The target was a DUF2059 domain-containing protein from Janthinobacterium, possibly a single domain of it: MSLSLSISMPLRRLGRLFCLSSALLAPAAWADSYSDFQQASGQLEALMAKATSQSGLPRLGDPAVAALFAQVADGPRLFQAPVTALQDMNQSVAVCERATNLGKSYYQFGLTRPLPLSGAELQQARREQVTQNLADYGDEMAALFAFGMHCHAHLIGLMEKEFSSQPLQEVSSAERMRARAFSKGSSTMFVNVVQFVQVPFWNVAQKKRMLEAAAQHAAANANLMAPPLRERLLTSLADADKDIDPALAPALAAIRQALSVTTCTGLCQYY

The starting design was a 79-residue minibinder: MNLNKILKLFFQYFIFAKVIRIAIKSKDDDDDDSDLLEEAIDIIVDIDDNDPDDDDFDDDFLDLFDKFLDLLFDFDDDD

Co-folded model of the target and the binder:
Amino acid sequence: MSLSLSISMPLRRLGRLFCLSSALLAPAAWADSYSDFQQASGQLEALMAKATSQSGLPRLGDPAVAALFAQVADGPRLFQAPVTALQDMNQSVAVCERATNLGKSYYQFGLTRPLPLSGAELQQARREQVTQNLADYGDEMAALFAFGMHCHAHLIGLMEKEFSSQPLQEVSSAERMRARAFSKGSSTMFVNVVQFVQVPFWNVAQKKRMLEAAAQHAAANANLMAPPLRERLLTSLADADKDIDPALAPALAAIRQALSVTTCTGLCQYY
Amino acid sequence: MNLNKILKLFFQYFIFAKVIRIAIKSKDDDDDDSDLLEEAIDIIVDIDDNDPDDDDFDDDFLDLFDKFLDLLFDFDDDD
Repeated sequence: MSLSLSISMPLRRLGRLFCLSSALLAPAAWADSYSDFQQASGQLEALMAKATSQSGLPRLGDPAVAALFAQVADGPRLFQAPVTALQDMNQSVAVCERATNLGKSYYQFGLTRPLPLSGAELQQARREQVTQNLADYGDEMAALFAFGMHCHAHLIGLMEKEFSSQPLQEVSSAERMRARAFSKGSSTMFVNVVQFVQVPFWNVAQKKRMLEAAAQHAAANANLMAPPLRERLLTSLADADKDIDPALAPALAAIRQALSVTTCTGLCQYY
Repeated sequence: MNLNKILKLFFQYFIFAKVIRIAIKSKDDDDDDSDLLEEAIDIIVDIDDNDPDDDDFDDDFLDLFDKFLDLLFDFDDDD
């Protein structure tokens, strides 16, 4: 009796009860999307940790990787689902940060390898490696930039809800600086993703994925933009229309329409 | 769009992703961090506004870009 794991039956029962309780309660106990995101992003990071110069980083062409990306980059489930959508600011920021760090893992792959270079030559080699990574991992980068548009638009909504909880005239100068810094950050990220349609080493499908996500949130971002930035983006888009693949035209039109609205209805009221 | 412009837009995205996080977290009365952040953002935005839509990079912009690349390694908790 002392020789078998039968004595461990209480520990096995307790361990199995914990596992079964966690498994049985996981769908119901996870009434928010945060734990699902943490699990999927953690599995993707574990695959990244195994990468070598020969294997490379995980690819969307691998069905197992695509399934993880689908769970990680699930904007509708994370931000829009009636019961399970994230509402907590700290959890929402953590989701956006972790997704941004996944993108960083792709573009910086191989940058920390020691090279017999210094100064300008080292910096040039680093720039070339980043460019190669962006080209090589274009599908993965496009997925993460598209999710970034969904994620940061969710943060806009949470920030607007926070600021609208008090009368406009009672918003302090420090809080107005927060609104300005947030708005500059969010609008710059949006503008830059829209301008990625001009990146020559990305294909139409990659550009379409990013641009459709940006277009979905164009109104929220337009409410944050300083007028000169808005006018510059409108001009850039008008110039690009002449050479743009027809598959991108609907998303660009939606973005132009959102940018043409001049009424401030969001965070711009506070700075 | 030339390569230097693409890399500038790319790294600005990641720098400002960090700026957003700091702006959200600075609500807790960390005024020193908020002031330094605001000044750094203004410098970066002023550089972008002064050279907004062309690929007119000079050595000063390339040097600033290379410093941001180094800073990404230093500011990154995951490396």

The site was largely helical, with hydrophobic residues such as F145, F182 and M189, charged ones such as E97, K104 and R178, and a loop bearing V199, P200 and F201. Residues numbered above 79 belong to the target, and all replacements were in the binder. Both the structures and the effects on binding were computed, not measured. Each design was compared with the parent, the best so far.

## Design 1

I6->L/A23->L was strongly disfavored by the calculation. In the parent's first helix, I6 lay against the target's V199 loop, while A23 touched A181 and F182 and hydrogen-bonded to R178 through its backbone. Leucine may have been too bulky at 23, but no reliable pose emerged to show it.

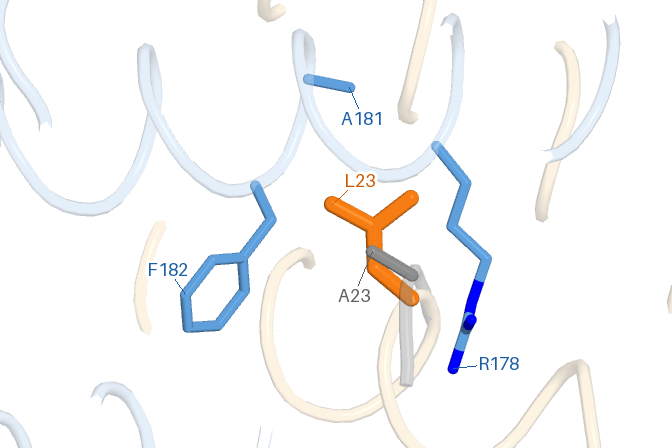
A23->L near R178, A181 and F182, with the old side chain gray, the new one orange and target residues blue. Only one of the repeated predictions is pictured each time, with dashes for its possible hydrogen bonds; a bond that most other predictions lack is treated as absent in the text.

## Design 2

E38->K/D42->N left predicted binding about the same. In the second helix, E38 had only grazed target M177 and D42 had no stable partner. Neither new residue engaged the target, which may explain why removing their negative charge mattered little.

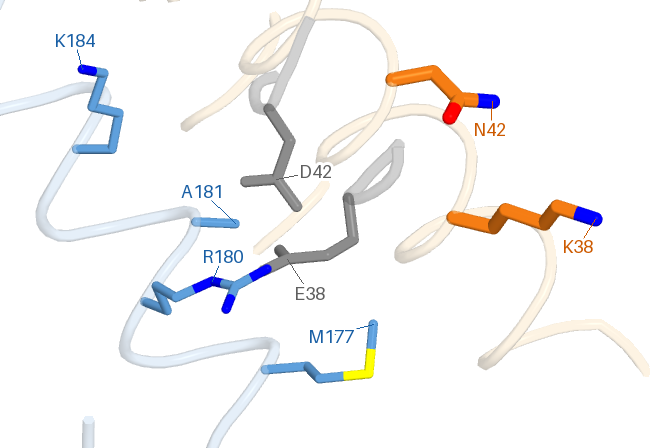
E38->K/D42->N near target M177, R180, A181 and K184.

## Design 3

The calculation was indifferent to D53->Q/D76->E. Loop position 53 stayed clear of the target. The longer glutamate at 76 gave up a salt bridge to target K104 and merely brushed K104 and Q108, suggesting the bridge was dispensable.

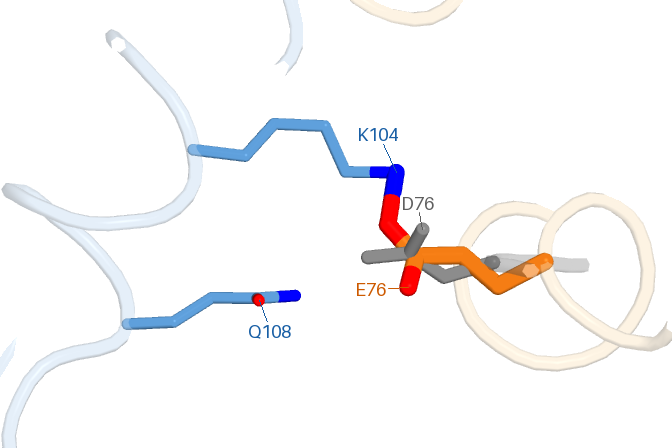
D76->E beside target K104 and Q108.

## Design 4

L7->S/D48->E was expected to bind about as well as the parent. The small serine lost the first helix's contact with target R127, while loop residue E48 reached K184 to form a salt bridge. The two may have offset each other.

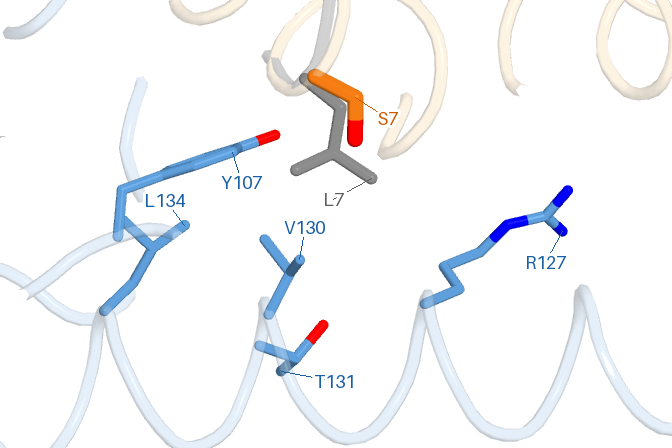
L7->S near target Y107, R127 and V130.

## Design 5

Y13->F/I24->V was expected to be a much weaker binder. F13 lacked the hydroxyl but still met target F145, M189 and V193. The shorter V24 kept M89 and V93, yet lost M159, F182 and the backbone hydrogen bond to R178. An underfilled pocket at 24 was plausible, though the hydroxyl could also have mattered.

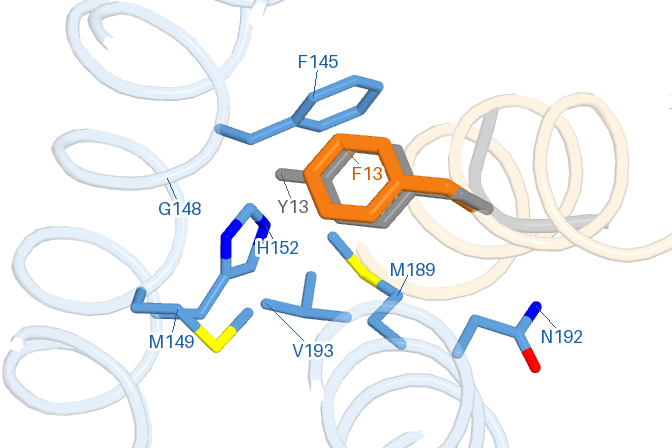
Y13->F among target F145, H152, M189 and V193.

## Design 6

The calculation strongly disfavored M1->H/F14->Y. The parent's terminal M1 touched target Q198, and F14 nestled among T100, G103, Y107 and F145. Burying a hydroxyl there could have been costly, but the variant's placement was too uncertain to tell.

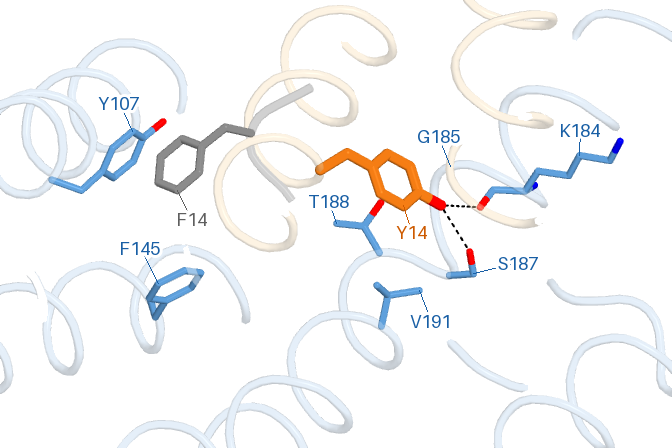
F14->Y with target residues including Y107 and F145.

## Design 7

I20->A/I44->H was expected to be a stronger binder. In the first helix, alanine kept target F182 and G185 while releasing H152, S186 and M189. Its size may have let the helix settle closer, as binder Q12 and Y13 gained packing against N192. In a loop, H44 added a hydrogen bond to R232 where isoleucine had no lasting contact. Neither replacement was tested alone, and both passed into the new parent.

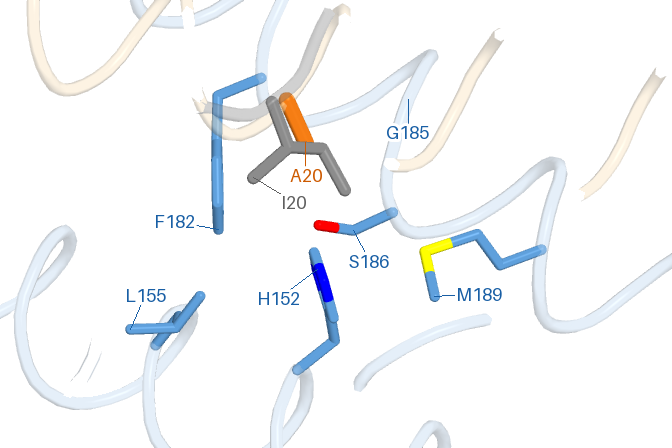
I20->A facing target H152, F182, G185 and M189.

## Design 8

I6->A/A23->L was strongly disfavored in the calculation. No trustworthy pose was found. Alanine offered less surface to the target's V199 loop, but A23->L was shared with design 1, making crowding against A181 and F182 the likelier cause.

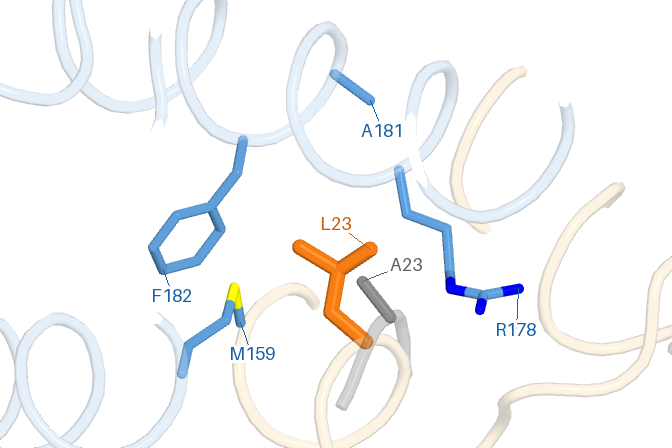
A23->L near target M159, R178, A181 and F182.

## Design 9

Predicted binding barely moved with I6->M/D29->N. Methionine kept hydrophobic contact with target V199 and F201 but not P200, and loop residue N29 just reached A174. Binder I47 also lost its packing on V191, L229 and L233, without evident cost.

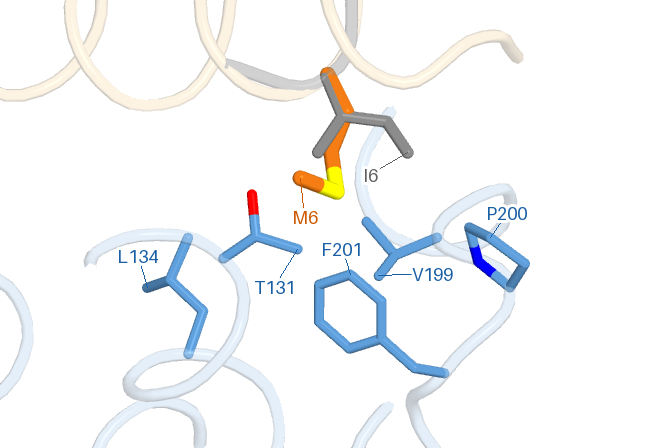
I6->M against target V199, P200 and F201.

## Design 10

F10->R/V45->L was expected to bind far more weakly. F10 had occupied a hydrophobic pocket of target Y107, L134, M141 and F145, an unlikely home for a charge. Loop residue V45 had rested on T188 and L229, where leucine might not fit. Without a dependable pose, both explanations remained inferences.

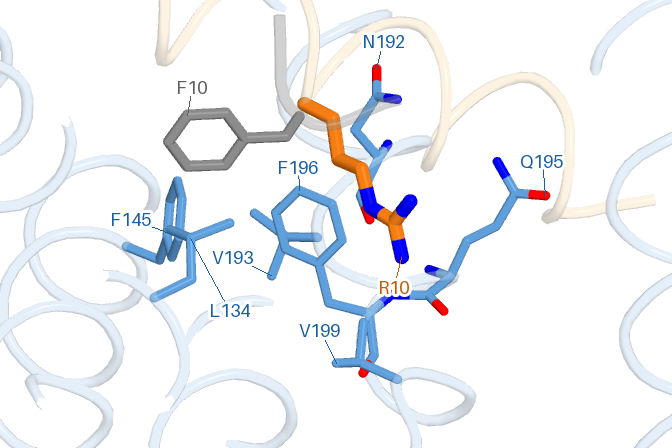
F10->R laid onto the parent's pose, near target L134, F145 and F196.

## Design 11

L7->A/D74->N was heavily disfavored by the calculation. L7 had touched target R127 and V130, while loop residue D74 formed a salt bridge with K104 and hydrogen bonds with Q108. The variant could not be placed reliably. Since an earlier parent had tolerated serine at 7, losing the charge at 74 seemed the likelier cause.

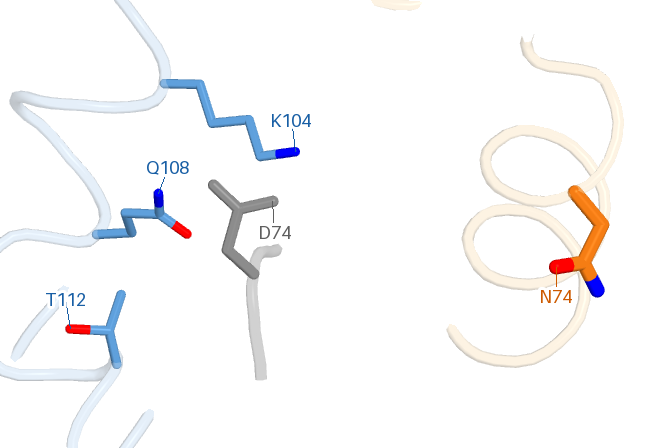
D74->N laid onto the parent's pose, beside target K104 and Q108.

## Design 12

The calculation favored I6->T/L69->S. Threonine, branched like isoleucine but smaller, kept target V199 and F201 and released P200. Position 69, in the third helix, had no persistent target contact before or after. Elsewhere, binder L3 gained packing on F201 and R21 a hydrogen bond to H152. The contacts did not establish which replacement helped, and this design became the parent.

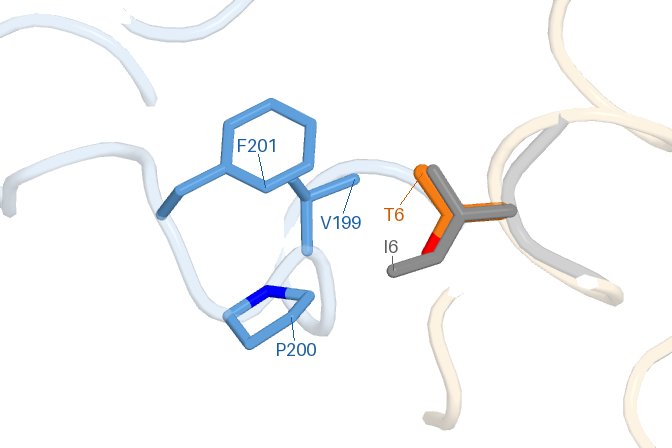
I6->T against target V199, P200 and F201.

## Design 13

L9->S/K18->A was neither favored nor disfavored by the calculation. In the first helix, serine gave up packing on target N192 and Q195 but still hydrogen-bonded to N192. Alanine removed a salt bridge to E97, apparently at little cost.

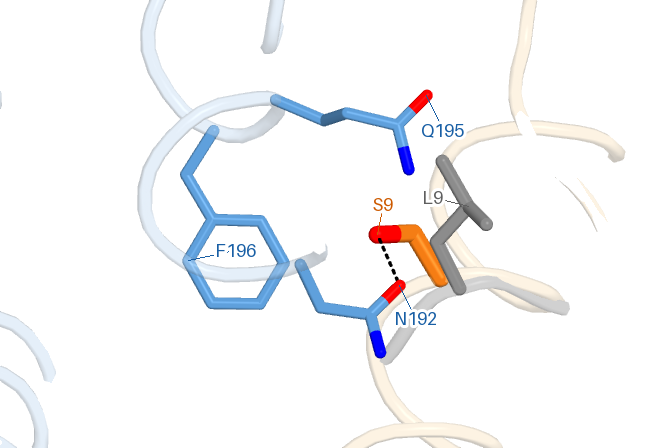
L9->S near target N192, Q195 and F196.

## Design 14

With N50->A/D76->N, expected binding was essentially unchanged. Both loop positions were peripheral: 50 skimmed target D239 before and after, and 76 had no regular partner in either design.

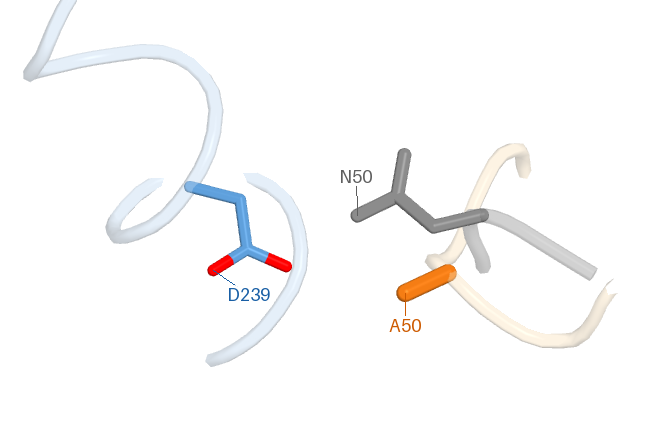
N50->A beside target D239.

## Design 15

R21->Q/I41->L was expected to match the parent. Glutamine, neutral but still a hydrogen-bond donor, preserved the first helix's bonds to target T100 and H152 and added one to the C96 backbone. In the second helix, leucine traded packing on M177 for K184. Binder H44 lost its bond to R232, suggesting that bond was not essential.

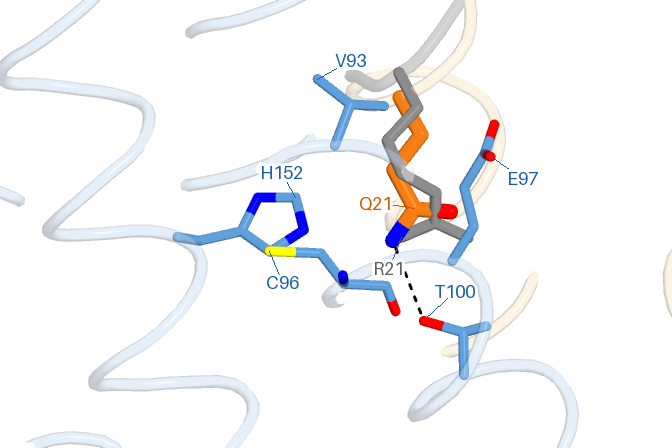
R21->Q among target C96, E97, T100 and H152.

## Design 16

Y13->L/F73->H was expected to be a far weaker binder. Y13 had lain against target F145, M189, N192 and V193, and loop residue F73 against Y107, L111 and V130. Losing the ring at 13 or adding polarity at 73 could have spoiled this packing, but no credible pose was available to separate them.

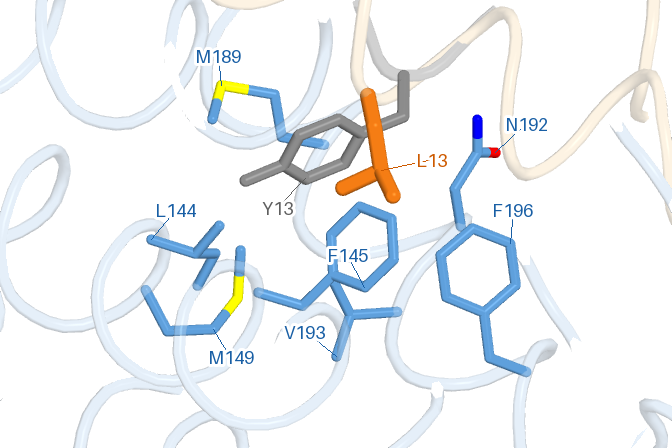
Y13->L laid onto the parent's pose, near target F145, M189 and V193.

## The final design

Design 12 was the best overall, carrying I6->T/I20->A/I44->H/L69->S. It had a confidently modelled interface and was expected to bind more strongly than the starting design.

Its sequence was: MNLNKTLKLFFQYFIFAKVARIAIKSKDDDDDDSDLLEEAIDIHVDIDDNDPDDDDFDDDFLDLFDKFSDLLFDFDDDD

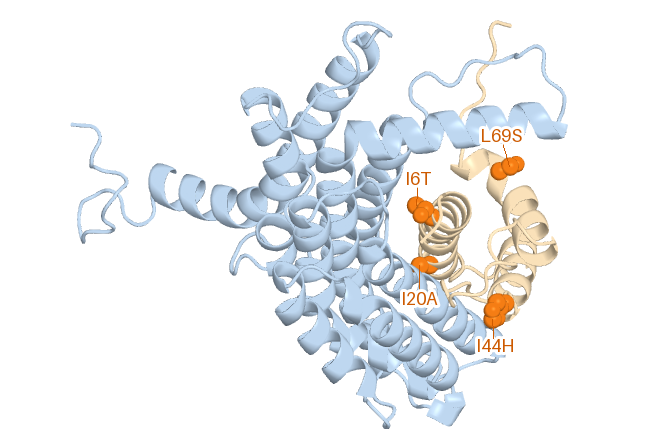
The final complex, with the target pale blue, the binder pale orange and side chains that differ from the start as orange spheres.

## What the target wanted

The predictions favored a first helix with aromatic F10, Y13 and F14 around target F145, small alanines at 20 and 23 against F182, and I24 reaching M89, V93 and M159. Threonine or a larger nonpolar residue served at 6, and a hydrogen-bond donor at 21. Beyond that helix, the favored designs kept V45 on target L229, F73 on Y107 and L111, and acidic D74 beside K104. Binder positions 9, 18, 38, 42, 50, 53 and 76 accepted replacements with little predicted effect.

The calculations argued against charge or added polarity in the aromatic pockets, replacing Y13, bulk at 23, a shorter side chain at 24 and neutralizing D74. Because replacements always came in pairs, each of these preferences remained an inference.